The target was a zinc finger DksA/TraR C4-type domain-containing protein from unclassified Acidobacteriota.

Target sequence: MYRTLLLNKKAEFLVALGINFRHLAETQAAGVDPEQLLHEESLRLRLNRVLYNQLRQVEAALDRLDMGEYGECPACGAPIAHKRLQAVPWAKYCLACQETISSLHSAELVGVGEGD

Starting minibinder sequence: MKLDEEAEKYFEEVIKKAEKNLSEEEKKQIEQEMEIVESDSLLKELFEYFLKYAKKNKKSPKFILYILRLIVALVQ

A model of the two together, with the target as the first chain:
Amino acid sequence: MYRTLLLNKKAEFLVALGINFRHLAETQAAGVDPEQLLHEESLRLRLNRVLYNQLRQVEAALDRLDMGEYGECPACGAPIAHKRLQAVPWAKYCLACQETISSLHSAELVGVGEGD
Amino acid sequence: MKLDEEAEKYFEEVIKKAEKNLSEEEKKQIEQEMEIVESDSLLKELFEYFLKYAKKNKKSPKFILYILRLIVALVQ
Repeated sequence: MYRTLLLNKKAEFLVALGINFRHLAETQAAGVDPEQLLHEESLRLRLNRVLYNQLRQVEAALDRLDMGEYGECPACGAPIAHKRLQAVPWAKYCLACQETISSLHSAELVGVGEGD
Repeated sequence: MKLDEEAEKYFEEVIKKAEKNLSEEEKKQIEQEMEIVESDSLLKELFEYFLKYAKKNKKSPKFILYILRLIVALVQ
């Protein structure tokens, strides 16, 4: 069931985020030299943002399940392949549309989308 | 939407313990940070998780306030 898979992924990302937050907070409390810590803290903060963004995607996918919209690509209406959902259960778009959207983000400064 | 009742009560105890060491500017910052957390269901859930962890593991008020700052940084 995709709901169970999404809930397991949410828990996994929360645990990973919790470990990183605890490391940061415990390092701060230990009084380690802040200048030597800036690089490592920057990396951990970037990882925290990546994990948080993944949590957001998982929550959005759970919302789509609740609304009966899970597994349908909103861009083209086609069903998202079962193999894709097994690997990336928070996928919003079918692979073709995801590739198109990724190309548009790479070109967003030039406005490749051309919509009004 | 406020934290759940248990988390709210514990956080109030944490603030009470810490307030003598907090400047007025720091108190204002904490209030602003809590407004951000309470406006977002995922941030609220995350902070509630850490409050439960901190209570179970007897973490200091400094630890909890730093975690609050880290949570807010996710969306800043």

All structures and binding effects described here were predicted by computation, and none was measured in an experiment.

The first mutant put tyrosine in place of Leu42, in the binder's third helix, and was strongly disfavored by the calculation. The leucine had rested against the target's Tyr52, Leu55, Arg56 and Glu59. With tyrosine, the binder could not be placed reliably, perhaps because the long, rigid ring did not fit that space. The starting design remained the incumbent.

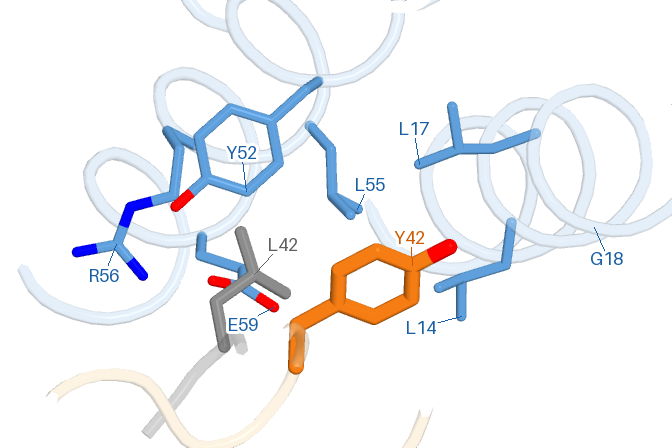
Tyrosine (orange) in place of the binder's Leu42 (gray), with target residues in blue, including Tyr52, Leu55, Arg56 and Glu59. The close-ups each come from a single predicted structure, whose polar contacts are dashed; the description keeps to bonds found in a majority of the models.

Glutamine in place of Glu45, in the same binder helix, was predicted to be harmless but no improvement, and was not kept. The glutamate had formed a salt bridge with the target's Lys10 while sitting near the like-charged Glu59. Glutamine hydrogen-bonded to both, so losing an attraction may have been balanced by removing a repulsion.

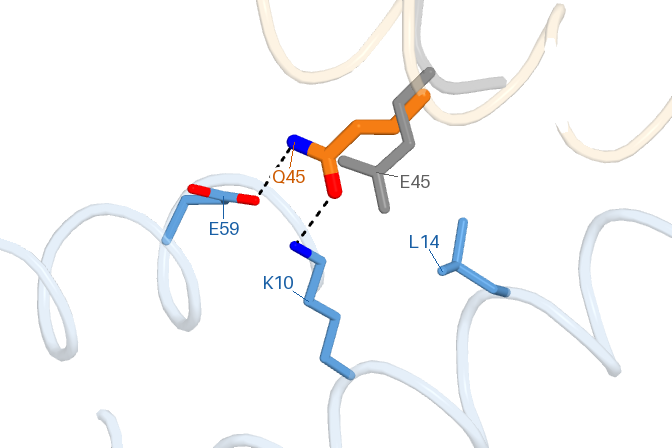
Glutamine in place of the binder's Glu45, beside the target's Lys10, Leu14 and Glu59.

With arginine in place of Glu45, the modelled interaction got weaker, and the incumbent stood. No dependable bound structure emerged. A positive charge might have suited the target's Glu59, but it would also have faced Lys10, the glutamate's former partner, and arginine needs more room than either glutamate or glutamine.

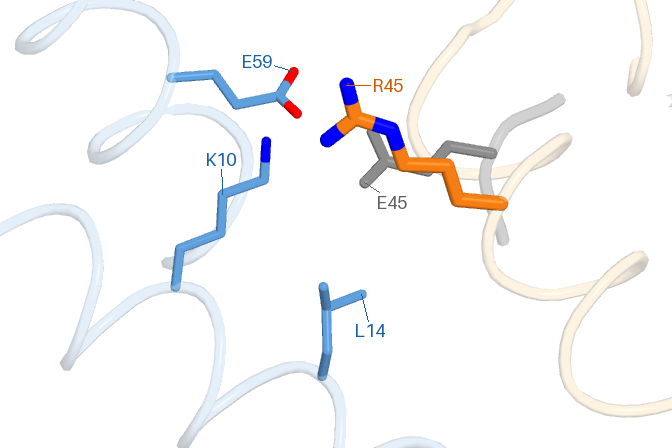
Arginine in place of the binder's Glu45, near the target's Lys10, Leu14 and Glu59.

Glutamine in place of Leu70, in the binder's fourth helix, left predicted binding about the same and was not adopted. Like leucine, it lay against the target's Phe21 and Leu24, presumably using the nonpolar stretch of its side chain. Elsewhere, the binder's Tyr66 gained a hydrogen bond to the target's Glu41, while salt bridges to the target's Arg56 and Glu26 disappeared.

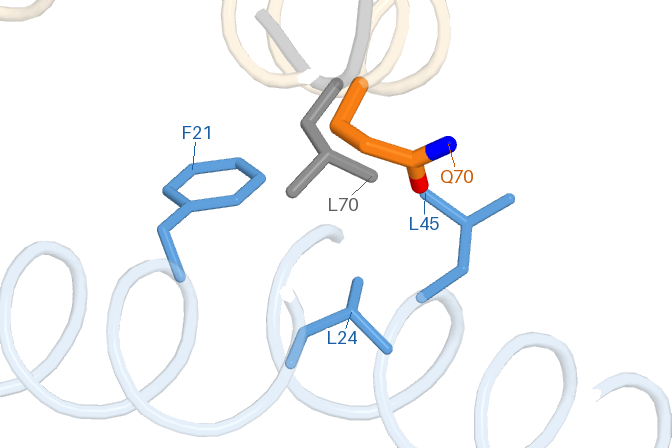
Glutamine in place of the binder's Leu70, with the target's Phe21, Leu24 and Leu45.

Phenylalanine in place of Tyr66, also in the fourth helix, was predicted to bind more tightly, and this mutant became the incumbent. The tyrosine had touched the target's Leu24, Ala25 and Gln28. Phenylalanine kept those contacts and added Pro34, Leu37 and Leu38, suggesting that the ring settled into this largely hydrophobic patch more easily without a hydroxyl. The binder also gained a salt bridge from Arg69 to the target's Glu35, a hydrogen bond from Tyr49 to the target's Arg22, and a contact from Lys62 to the target's Gln28.

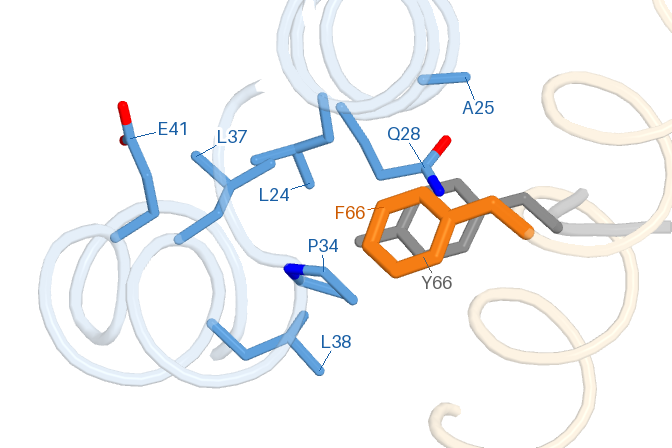
Phenylalanine in place of the binder's Tyr66, among target residues including Leu24, Ala25, Gln28, Pro34, Leu37 and Leu38.

Alanine in place of Leu74, near the end of the fourth helix, was predicted to be very harmful and was discarded. The leucine had nestled among the target's Leu17, Phe21, Asn48 and Tyr52. The mutant had no reliable docked arrangement, probably because a methyl group left most of that space empty.

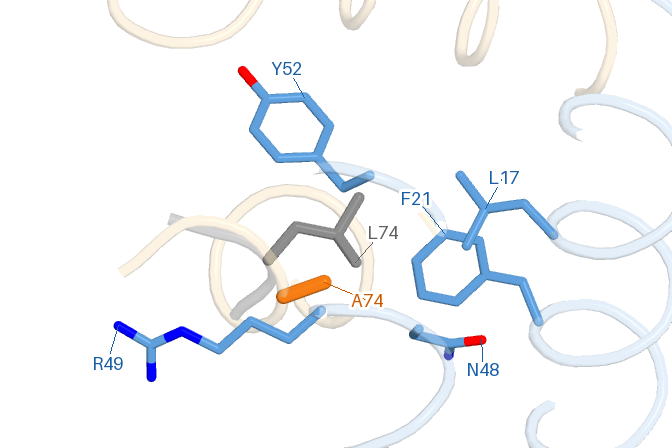
Alanine in place of the binder's Leu74, with the target's Leu17, Phe21, Asn48, Arg49 and Tyr52.

The modelled interaction became much weaker with serine in place of Phe66, so the phenylalanine stayed. Of the broad target patch that the ring had covered, serine reached only Ala25, and the interactions gained with phenylalanine at the target's Glu35, Arg22 and Gln28 were lost. The site appeared to need a large nonpolar surface.

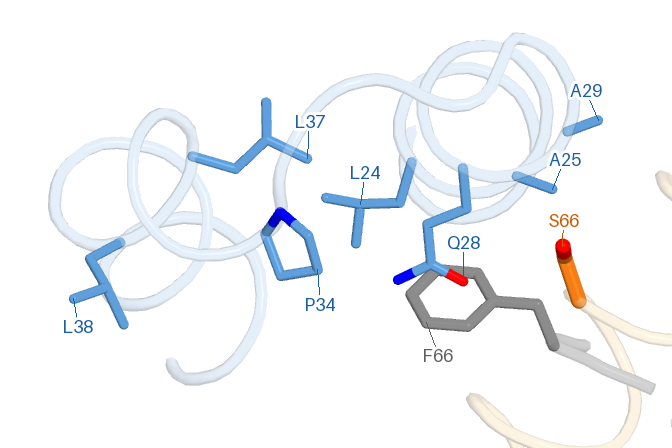
Serine in place of the binder's Phe66, facing target residues including Leu24, Ala25, Gln28, Pro34, Leu37 and Leu38.

Isoleucine in place of the binder's Leu70 was heavily disfavored by the calculation and was dropped. Leucine's contacts with the target's Phe21 and Leu24 gave way to an uncertain binding arrangement. Since the more polar glutamine had been tolerated, albeit alongside Tyr66, shape was a likelier cause than hydrophobicity: isoleucine branches next to the backbone, whereas leucine and glutamine do not.

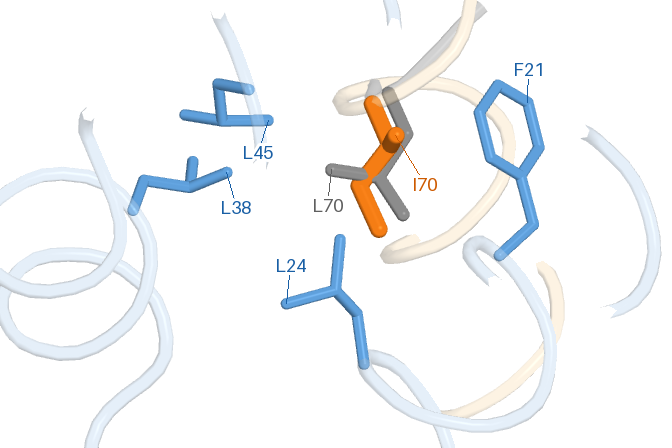
Isoleucine in place of the binder's Leu70, near the target's Phe21, Leu24, Leu38 and Leu45.

The mutant with methionine in place of Leu74 was predicted to bind more weakly than the incumbent and did not replace it. Methionine kept the leucine's target neighbors and added Arg49, including a backbone hydrogen bond. However, the binder lost contacts with the target's Arg22, Gln28 and Leu38. The longer, more flexible chain may have filled the site at the cost of shifting the rest of the interface.

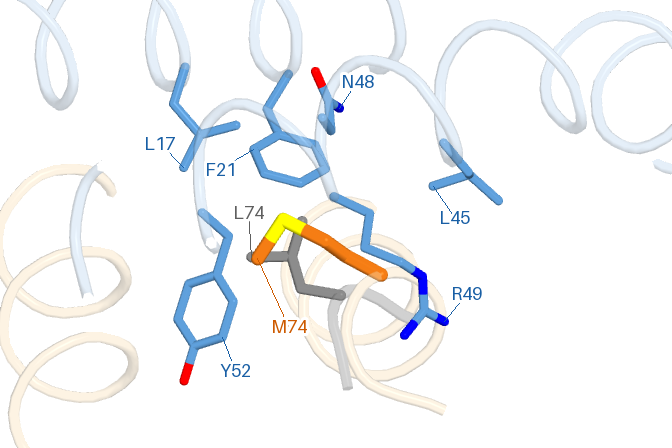
Methionine in place of the binder's Leu74, among the target's Leu17, Phe21, Leu45, Asn48, Arg49 and Tyr52.

For asparagine in place of Leu70, the modelled interaction got far weaker, and the edit was set aside. Asparagine still met the target's Phe21 but lost Leu24, and other binder residues lost contacts with the target's Arg22, Glu26 and Gln28. It resembles leucine in outline but carries its amide closer to the backbone than glutamine does, which plausibly left too little nonpolar surface for this spot.

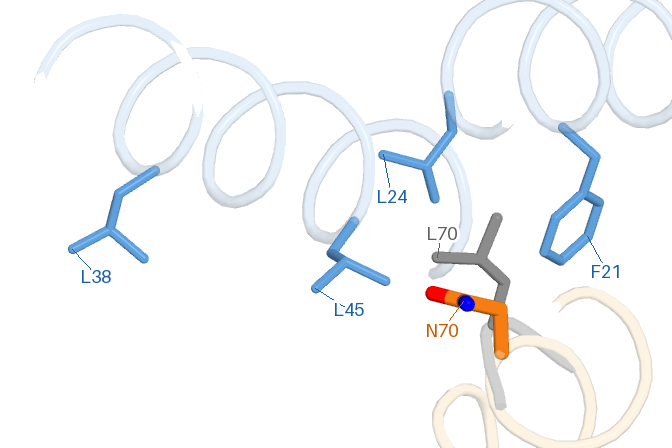
Asparagine in place of the binder's Leu70, with the target's Phe21, Leu24, Leu38 and Leu45.

Valine in place of the binder's Leu74 was predicted to do great harm and was not retained. As with alanine, the complex could not be modelled with confidence. Valine is hydrophobic, but it was probably too short to span the target's Leu17, Phe21, Asn48 and Tyr52 as leucine had. The longer methionine had reached them all and cost less.

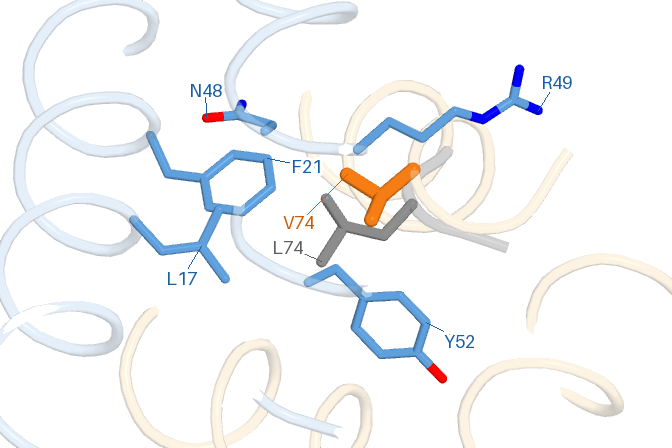
Valine in place of the binder's Leu74, near the target's Leu17, Phe21, Asn48, Arg49 and Tyr52.

Glycine in place of Lys58, in the loop between the binder's third and fourth helices, was favored by the calculation and joined Phe66 in the new incumbent. Neither lysine nor glycine touched the target consistently, so contacts did not explain the gain. Glycine may have eased the turn between the helices.

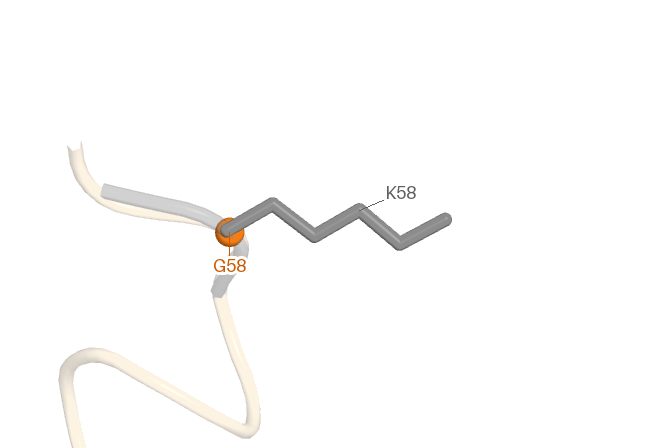
Glycine in place of the binder's Lys58, with no target residue close enough to be drawn.

Arginine in place of Tyr53, in the third helix, was predicted to be helpful and was carried forward with Phe66 and Gly58. The tyrosine had leaned on the target's Arg22, whereas the arginine brought a like charge near it, and the binder's Tyr49 lost its hydrogen bond to that residue. These changes did not account for the improvement. A new contact between the binder's Phe50 and the target's Leu17 hinted that the helix had seated itself a little differently.

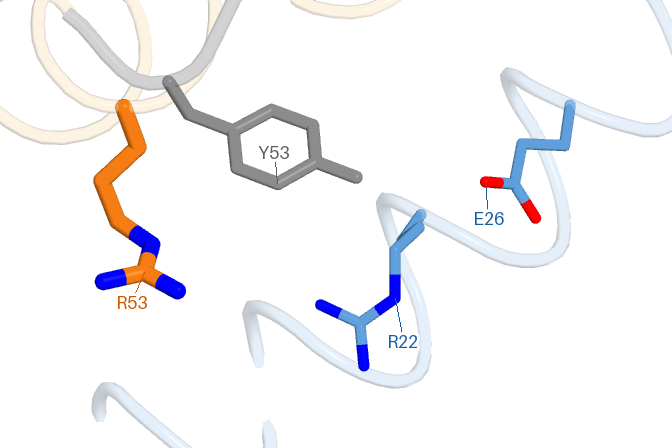
Arginine in place of the binder's Tyr53, beside the target's Arg22 and Glu26.

With serine in place of Val75, at the end of the fourth helix, the binder was predicted to bind much more weakly, and the incumbent was unchanged. Valine had pressed against the target's Tyr52, which serine only grazed. Contacts from the binder's Lys62 and Phe63 at the other end of the helix also disappeared, suggesting that this small hydrophobic contact helped hold the whole helix in position.

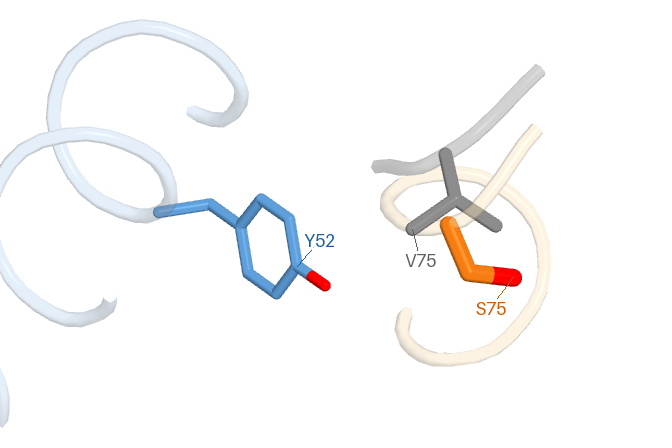
Serine in place of the binder's Val75, next to the target's Tyr52.

The calculation strongly disfavored alanine in place of Leu42, and the leucine was kept. Alanine still touched the target's Tyr52, Leu55 and Arg56, though a methyl group offers far less surface. Nearby, the binder's Leu46 traded the target's Tyr52 for Leu14, and the binder's Phe50 lost the target's Leu17. Together with the tyrosine mutant, this pointed to a site that needed filling but had limited room.

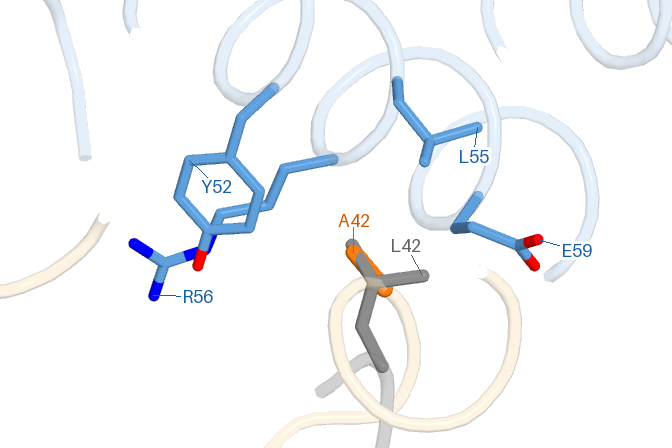
Alanine in place of the binder's Leu42, with the target's Tyr52, Leu55, Arg56 and Glu59.

Threonine in place of Phe63, early in the fourth helix, made no appreciable difference to the modelled interaction and was not taken up. The ring had lain across the target's Arg22, Ala25 and Glu26, while threonine instead hydrogen-bonded to Gln28. The binder's Lys59 lost its salt bridge to the target's Glu26, and the binder's Asp40 gained a hydrogen bond to the target's Tyr52. This more polar part of the surface seemed to accept either kind of side chain.

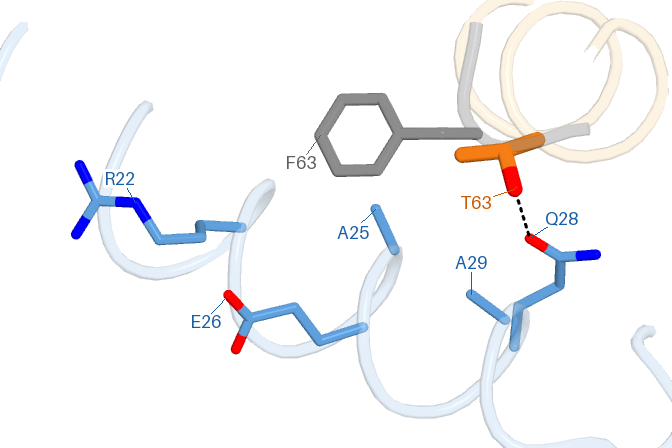
Threonine in place of the binder's Phe63, near the target's Arg22, Ala25, Glu26, Gln28 and Ala29.

The best design overall combined arginine in place of Tyr53, glycine in place of Lys58 and phenylalanine in place of Tyr66. It was predicted to bind far more tightly than the starting design, with a confidently modelled interface.

Final sequence: MKLDEEAEKYFEEVIKKAEKNLSEEEKKQIEQEMEIVESDSLLKELFEYFLKRAKKNGKSPKFILFILRLIVALVQ

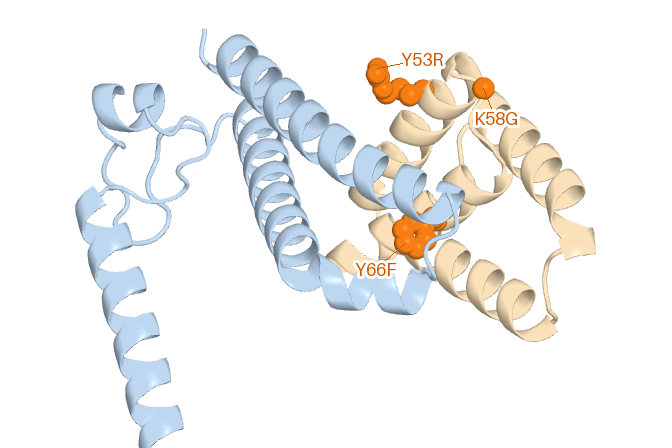
The final complex, with the target in pale blue, the binder in pale orange and the side chains that differ from the start as orange spheres.

The predictions favored a binder that laid closely fitted hydrophobic side chains from its third and fourth helices along the target. Leucine was preferred at binder position 42, against the target's Tyr52, Leu55 and Arg56, and at 74, among the target's Leu17, Phe21, Asn48 and Tyr52. Position 66 was best served by phenylalanine, reaching the target's Pro34, Leu37 and Leu38, and position 75 by valine on the target's Tyr52. Position 70 accepted leucine or glutamine against the target's Phe21 and Leu24. The binder's Leu43, Leu46, Phe50, Ile67 and Ile71 also contributed to this surface, but were never varied.

The edges allowed more freedom, with glutamate or glutamine at binder position 45 and phenylalanine or threonine at 63. Arginine at 53 and glycine at 58 were favored for reasons that remained unclear. The predictions argued against shrinking the side chains at 42, 66, 74 or 75, and against tyrosine at 42, arginine at 45, isoleucine or asparagine at 70, and methionine at 74.